Editing a nanobody against a PadR family regulator

The target is a bacterial transcriptional regulator of the PadR family.

Target sequence: MGDAPLSTPVFQILLSLADADLHGYAIIQDVAARTDGDVRLTASTLYAAVKRLLDADWIEELAPRERPPDDDARRRYYRLTPSGRRAVRTEARRLERLTAMARAKRVLPPLRPGDT

Starting nanobody: QVQLVESGGGSVQAGGSLRLSCAASGRNSSDYHMAWFRQAPGKERENVAVILPSGAVTYYAESVKGRFTISRDNAKNTVYLQMNSLKPEDTAVYYCAAIPPGQGRYYGRWKPEYWGQGTQVTVSS

In silico complex, binder last:
Amino acid sequence: MGDAPLSTPVFQILLSLADADLHGYAIIQDVAARTDGDVRLTASTLYAAVKRLLDADWIEELAPRERPPDDDARRRYYRLTPSGRRAVRTEARRLERLTAMARAKRVLPPLRPGDT
Amino acid sequence: QVQLVESGGGSVQAGGSLRLSCAASGRNSSDYHMAWFRQAPGKERENVAVILPSGAVTYYAESVKGRFTISRDNAKNTVYLQMNSLKPEDTAVYYCAAIPPGQGRYYGRWKPEYWGQGTQVTVSS
Repeated sequence: MGDAPLSTPVFQILLSLADADLHGYAIIQDVAARTDGDVRLTASTLYAAVKRLLDADWIEELAPRERPPDDDARRRYYRLTPSGRRAVRTEARRLERLTAMARAKRVLPPLRPGDT
Repeated sequence: QVQLVESGGGSVQAGGSLRLSCAASGRNSSDYHMAWFRQAPGKERENVAVILPSGAVTYYAESVKGRFTISRDNAKNTVYLQMNSLKPEDTAVYYCAAIPPGQGRYYGRWKPEYWGQGTQVTVSS
């Protein structure tokens, strides 16, 4: 069944990990860049969310042998699990339905031909 | 379909610098990971650097780390490779490449979907 809506930090973390396996600081940088600075995760916010996502099996930590070469060999890398990929997809579809409602109610303009 | 066109290659003495550019065009080209690969004569093509769509996250081959910098300007759909402290070992054809979203696993598992034609870089001693 569908879960409650994801928090902004959780959705953005999962979205970054859909592209590549990342360490925590890289996630913070990617989220800030993708959102033009609107979402700036602190380290404490990031790692609290990471702990919950690990506990939920939505992400997993890479084993040392799986880690990329890095200037800081102690960095912990994370990747999206199949469950996590389903969770971000479910949230993305929920948001898609909400924007469709906004468009139907003329809060957003109609789609142009070719936008679909 | 994404089209990639490299420029900026040439000859330079060891210790010199070059800046490569890659103009990307095509639908959703800014959503791709962008990469530079190189191929020296008689060797397999190897990844040099990768940059994620946001431009904030990069990866480098150990052999170029600290000397090369990848960047992208999504407004211009252009990717750059600044190459400093060049060595004769850097002599190769350099290729721009585009890697589909959601396929960016690390460990040299970058699998480009689109390639440029390549630009020659020659570093003489």

The site spans an acidic turn (target A18 to L22), a helix face (A26 to R34), a proline-rich loop around P68, and nearby Y77, R79 and R85. Numbering runs sequentially along each chain, not by an antibody scheme. All structures and binding outcomes here are computed predictions, not measurements. Each variant is compared with the parent, the best design so far.

1. G104->R underperforms in silico. In the parent, this CDR3 glycine makes a backbone-to-backbone hydrogen bond with target D19. Arginine instead reaches the backbone of target L80, bringing its positive charge near target R85. The lost bond and the repulsion may both count against it.

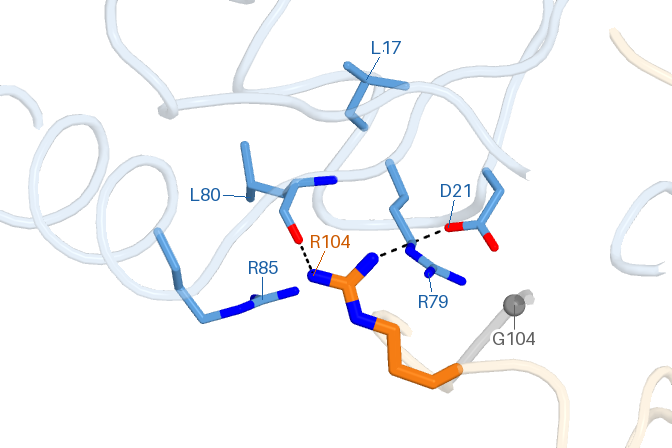
G104->R (old side chain gray, new orange) near target D21, L80 and R85 (blue), with the old binder laid onto the new pose. These views use one predicted model apiece and draw its polar contacts as dashes; the text goes by what most predictions agree on, which may be fewer bonds.

2. With A56->V/G104->R, computed binding drops sharply. No reliable pose emerges, so there are no new contacts to read. The parent's A56, in CDR2, rests on target Q29, and a branched valine may add crowding to an already unfavorable arginine edit.

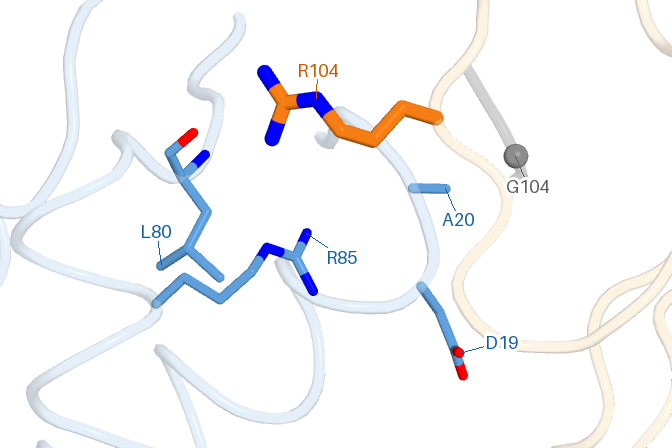
G104->R near target D19, L80 and R85, with the variant laid onto the parent's pose.

3. R105->Q outperforms the parent in silico and replaces it. The arginine only grazes target D21 and R79, whereas glutamine bonds to D21 backbone to backbone. Binder G102 gains a similar bond to target A18, and binder P101 settles on target D19. Removing a long, charged side chain seems to let CDR3 lie closer along the turn.

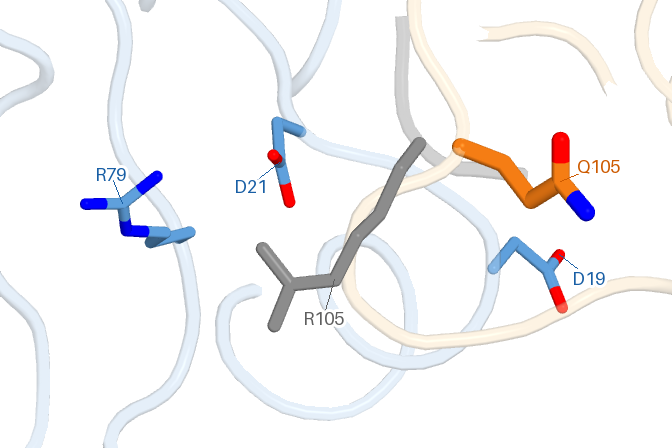
R105->Q with target D19, D21 and R79.

4. Q103->A/G104->I is inferior by the score. Alanine loses the glutamine's hydrogen bond to the backbone of target L80. Isoleucine gives up the glycine's bond to target D21 and merely brushes the turn. Binder G102 also lets go of target A18, suggesting a wider disturbance of CDR3.

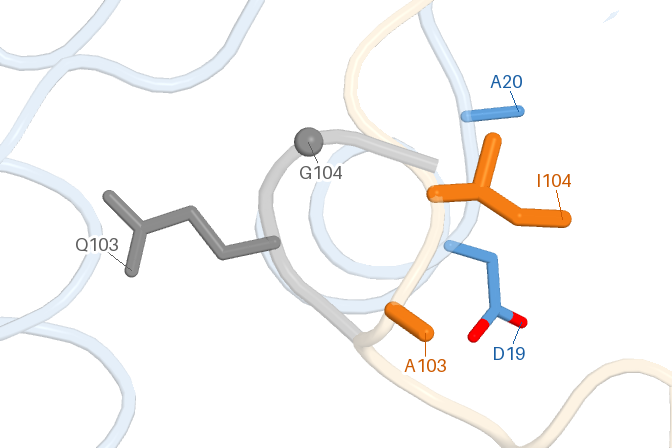
Q103->A/G104->I near target D19 and A20, with the old binder laid onto the new pose.

5. Computed binding goes down with P53->D/Y107->S. The aspartate puts negative charge near target D19 and D30, where proline made little contact. Serine hydrogen-bonds to target D21 but gives up the tyrosine's packing on target P68 and P69. Either edit could be responsible.

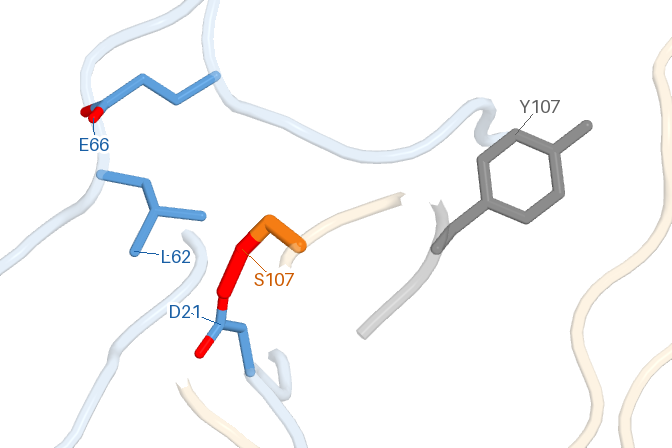
Y107->S near target D21, L62 and E66, with the old binder laid onto the new pose.

6. S54->D/Y59->F underperforms in silico. Binder S54 hydrogen-bonds to target D30, so aspartate turns a compatible pairing into neighboring like charges. Phenylalanine packs on target L22, which the tyrosine only skims. The charge clash is the likelier cost, though it is not tested alone.

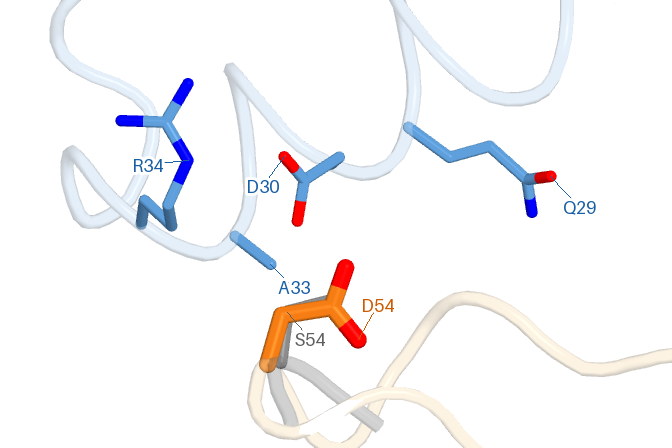
S54->D with target Q29, D30, A33 and R34.

7. For A56->G/G104->I, computed binding goes down. Without its methyl group, binder position 56 hardly reaches target Q29. Isoleucine at 104 again loses the backbone bond to target D21, and binder G102 loses its own to target A18.

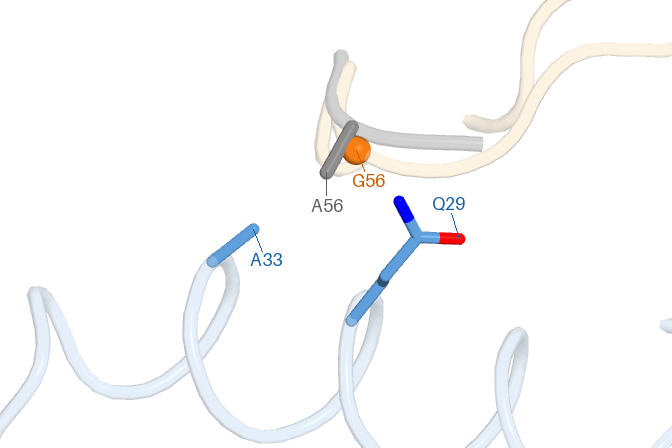
A56->G with target Q29 and A33.

8. S54->E/Y106->E is far inferior by the score. Glutamate 54 lies against target R34 but loses the serine's bond to target D30. Glutamate 106 finds no lasting partner where tyrosine covered target D21, L62 and P68, and binder Y107 leaves the target's prolines. Extra acids probably suit this largely acidic surface poorly.

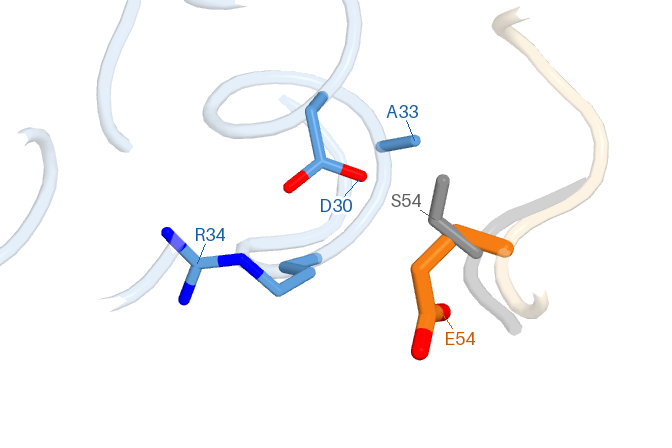
S54->E with target D30, A33 and R34.

9. S54->Y/V57->Y/Y107->I underperforms by a wide margin in silico. Tyrosine 54 loses the bond to target D30 and finds no stable replacement. Tyrosine 57 keeps target A26 but shifts from D30 to Q29, while isoleucine 107 moves from the target's prolines to L22 and Y77. The new rings may be too bulky for the helix face.

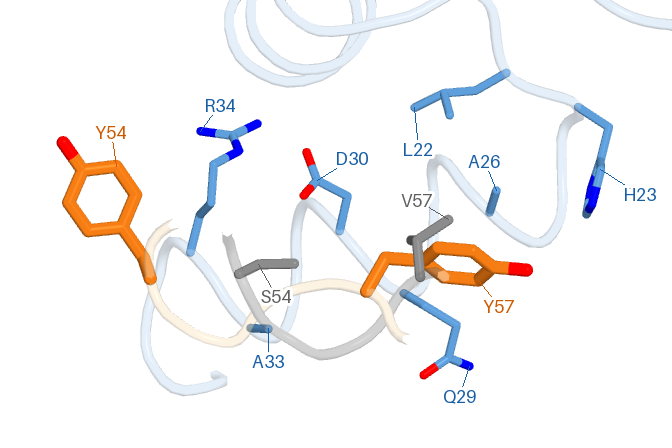
V57->Y/S54->Y with target A26, Q29, D30, A33 and R34.

10. H33->Y sends computed binding steeply down. This CDR1 histidine packs on target D19 and hydrogen-bonds to its backbone. With tyrosine, the complex cannot be placed with confidence, which suggests too little room for a larger ring.

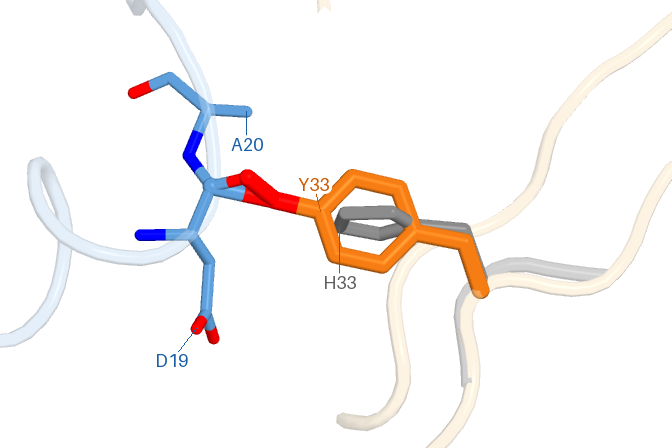
H33->Y with target D19 and A20.

11. P53->V/Q105->R/Y106->F is much inferior by the score. Restoring arginine 105 forfeits the backbone bond to target D21, consistent with variant 3. Phenylalanine leaves the tyrosine's patch on target D21, L62 and P68 and only grazes target R79. Valine 53 makes no lasting contact.

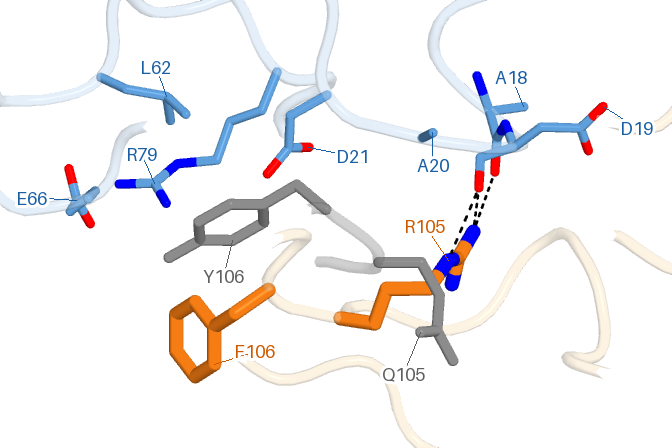
Q105->R/Y106->F with target D21, L62, E66 and R79.

12. Computed binding goes up with H33->L/Q103->N, which becomes the parent. Leucine loses the histidine's hydrogen bond and only skims target D19 and A20, while asparagine keeps the bond to the backbone of target L80. Those contacts do not explain the gain. It may come from elsewhere, as binder P53 now packs on target D19 and binder Y106 on target E66.

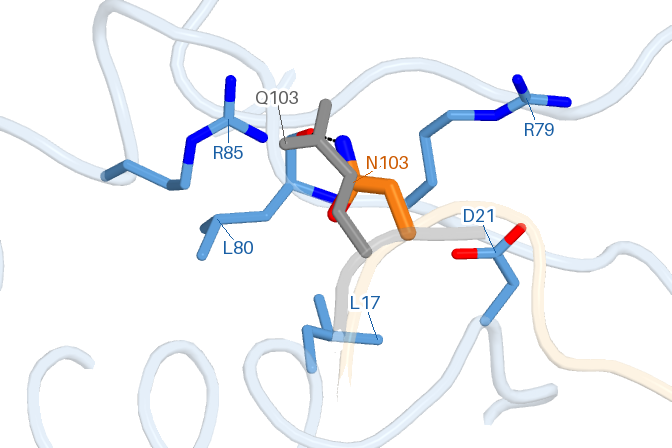
Q103->N with target D21, R79, L80 and R85.

13. S54->A/N103->Q/Y106->R is superior by the score and is carried forward. Alanine trades the bond to target D30 for packing on target A33 and R34. The restored glutamine 103 switches from target L80 to a backbone bond with target A18, and binder Y59 bonds to the backbone of target D21. Arginine 106 leaves the tyrosine's broad patch to lie against target R79, despite their like charges. No single edit can take the credit.

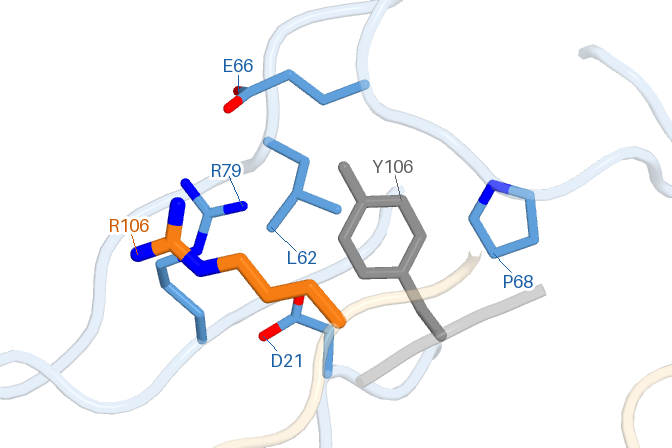
Y106->R with target D21, E66, P68 and R79.

14. L33->I/P101->R/G104->S underperforms heavily in silico. Arginine 101 gains a salt bridge to target D19, as does framework K65 to target D71. But serine loses the glycine's backbone bonds to target A18 and D19, isoleucine loosens the packing on D19, and binder Y59 releases target D21. The salt bridges apparently cannot make up for the poorer fit.

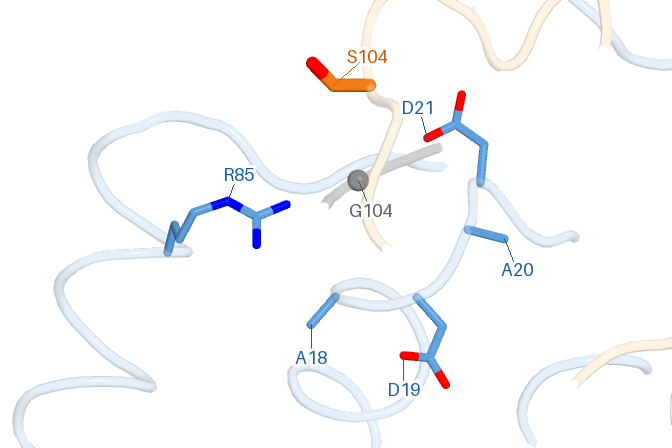
G104->S with target A18, D19, D21 and R85.

15. V57->L/Y107->I lowers computed binding. Leucine adds target L22 and Q29 to the valine's A26 and D30, and isoleucine swaps target P69 for Y77. Meanwhile binder L52, A56 and Y59 each lose a contact, so the longer leucine may be displacing its neighbors.

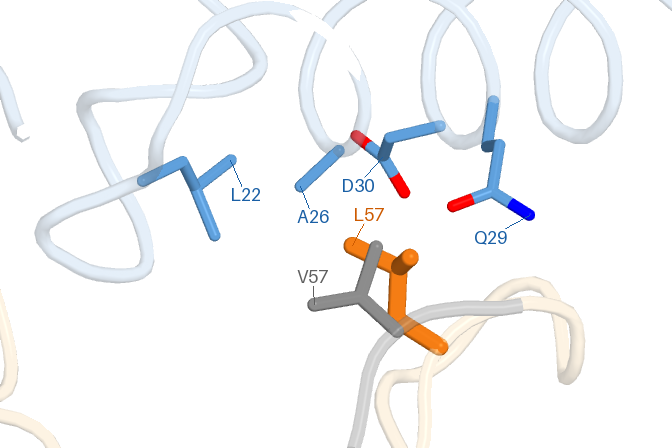
V57->L with target L22, A26, Q29 and D30.

16. Y107->I leaves computed binding about level, and the parent stays. Isoleucine keeps target P68, exchanging P69 for D21 and Y77, so a ring seems optional here. This points to V57->L as the main cost in variant 15.

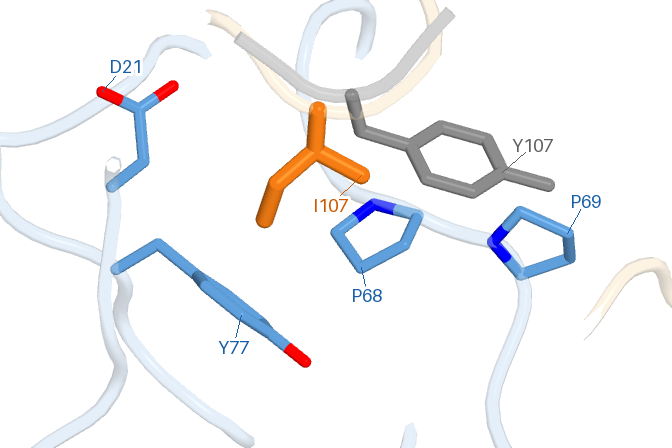
Y107->I with target D21, P68, P69 and Y77.

17. With L52->F/V57->I/G102->S, computed binding falls a long way. Phenylalanine spreads from target L22 onto D19 and A20, and isoleucine also reaches L22. Serine keeps a backbone bond to target D19 but loses the glycine's bond to target R85. Binder Y59 and K65 lose their hydrogen bonds, perhaps because the bulkier CDR2 is pushed outward.

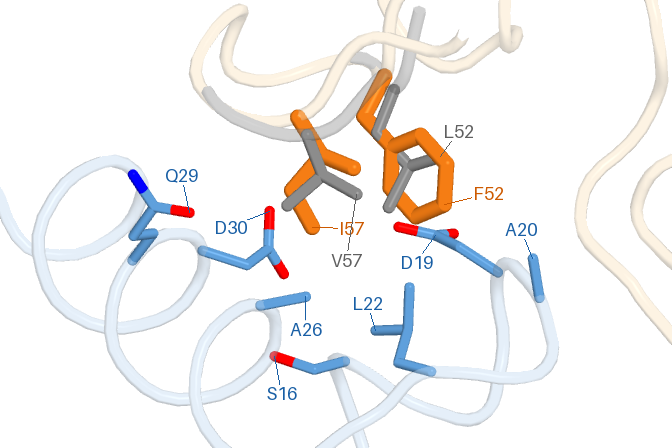
V57->I/L52->F with target D19, A20, L22, A26 and D30.

The best design overall is variant 13, which carries H33->L/S54->A/R105->Q/Y106->R relative to the start. It far outperforms the starting nanobody in silico, and its interface is predicted with confidence.

Final sequence: QVQLVESGGGSVQAGGSLRLSCAASGRNSSDYLMAWFRQAPGKERENVAVILPAGAVTYYAESVKGRFTISRDNAKNTVYLQMNSLKPEDTAVYYCAAIPPGQGQRYGRWKPEYWGQGTQVTVSS

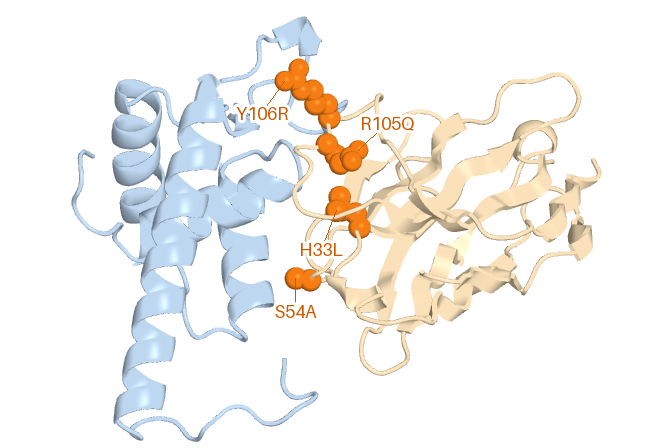
The final complex, with the target pale blue, the binder pale orange and side chains that differ from the start as orange spheres.

The predictions favor a binder whose CDR3 backbone, from G102 to Q105, hydrogen-bonds along target A18, D19 and D21. That stretch does best with glycine at 104 and glutamine rather than arginine at 105. On the target's helix face, the predictions prefer compact side chains: binder A54, A56 and V57. Binder L33 and L52 pack on target D19 and L22, while Y59 and K65 bond to the backbones of target D21 and P69. Binder R106 lies on target R79, and position 107 accepts tyrosine or isoleucine against target P68.

The predictions disfavor tyrosine at binder position 33 and arginine at 104. They also argue against other replacements for G104, acids at 53, 54 or 106, and extra bulk in CDR2, although those edits appear only in combinations.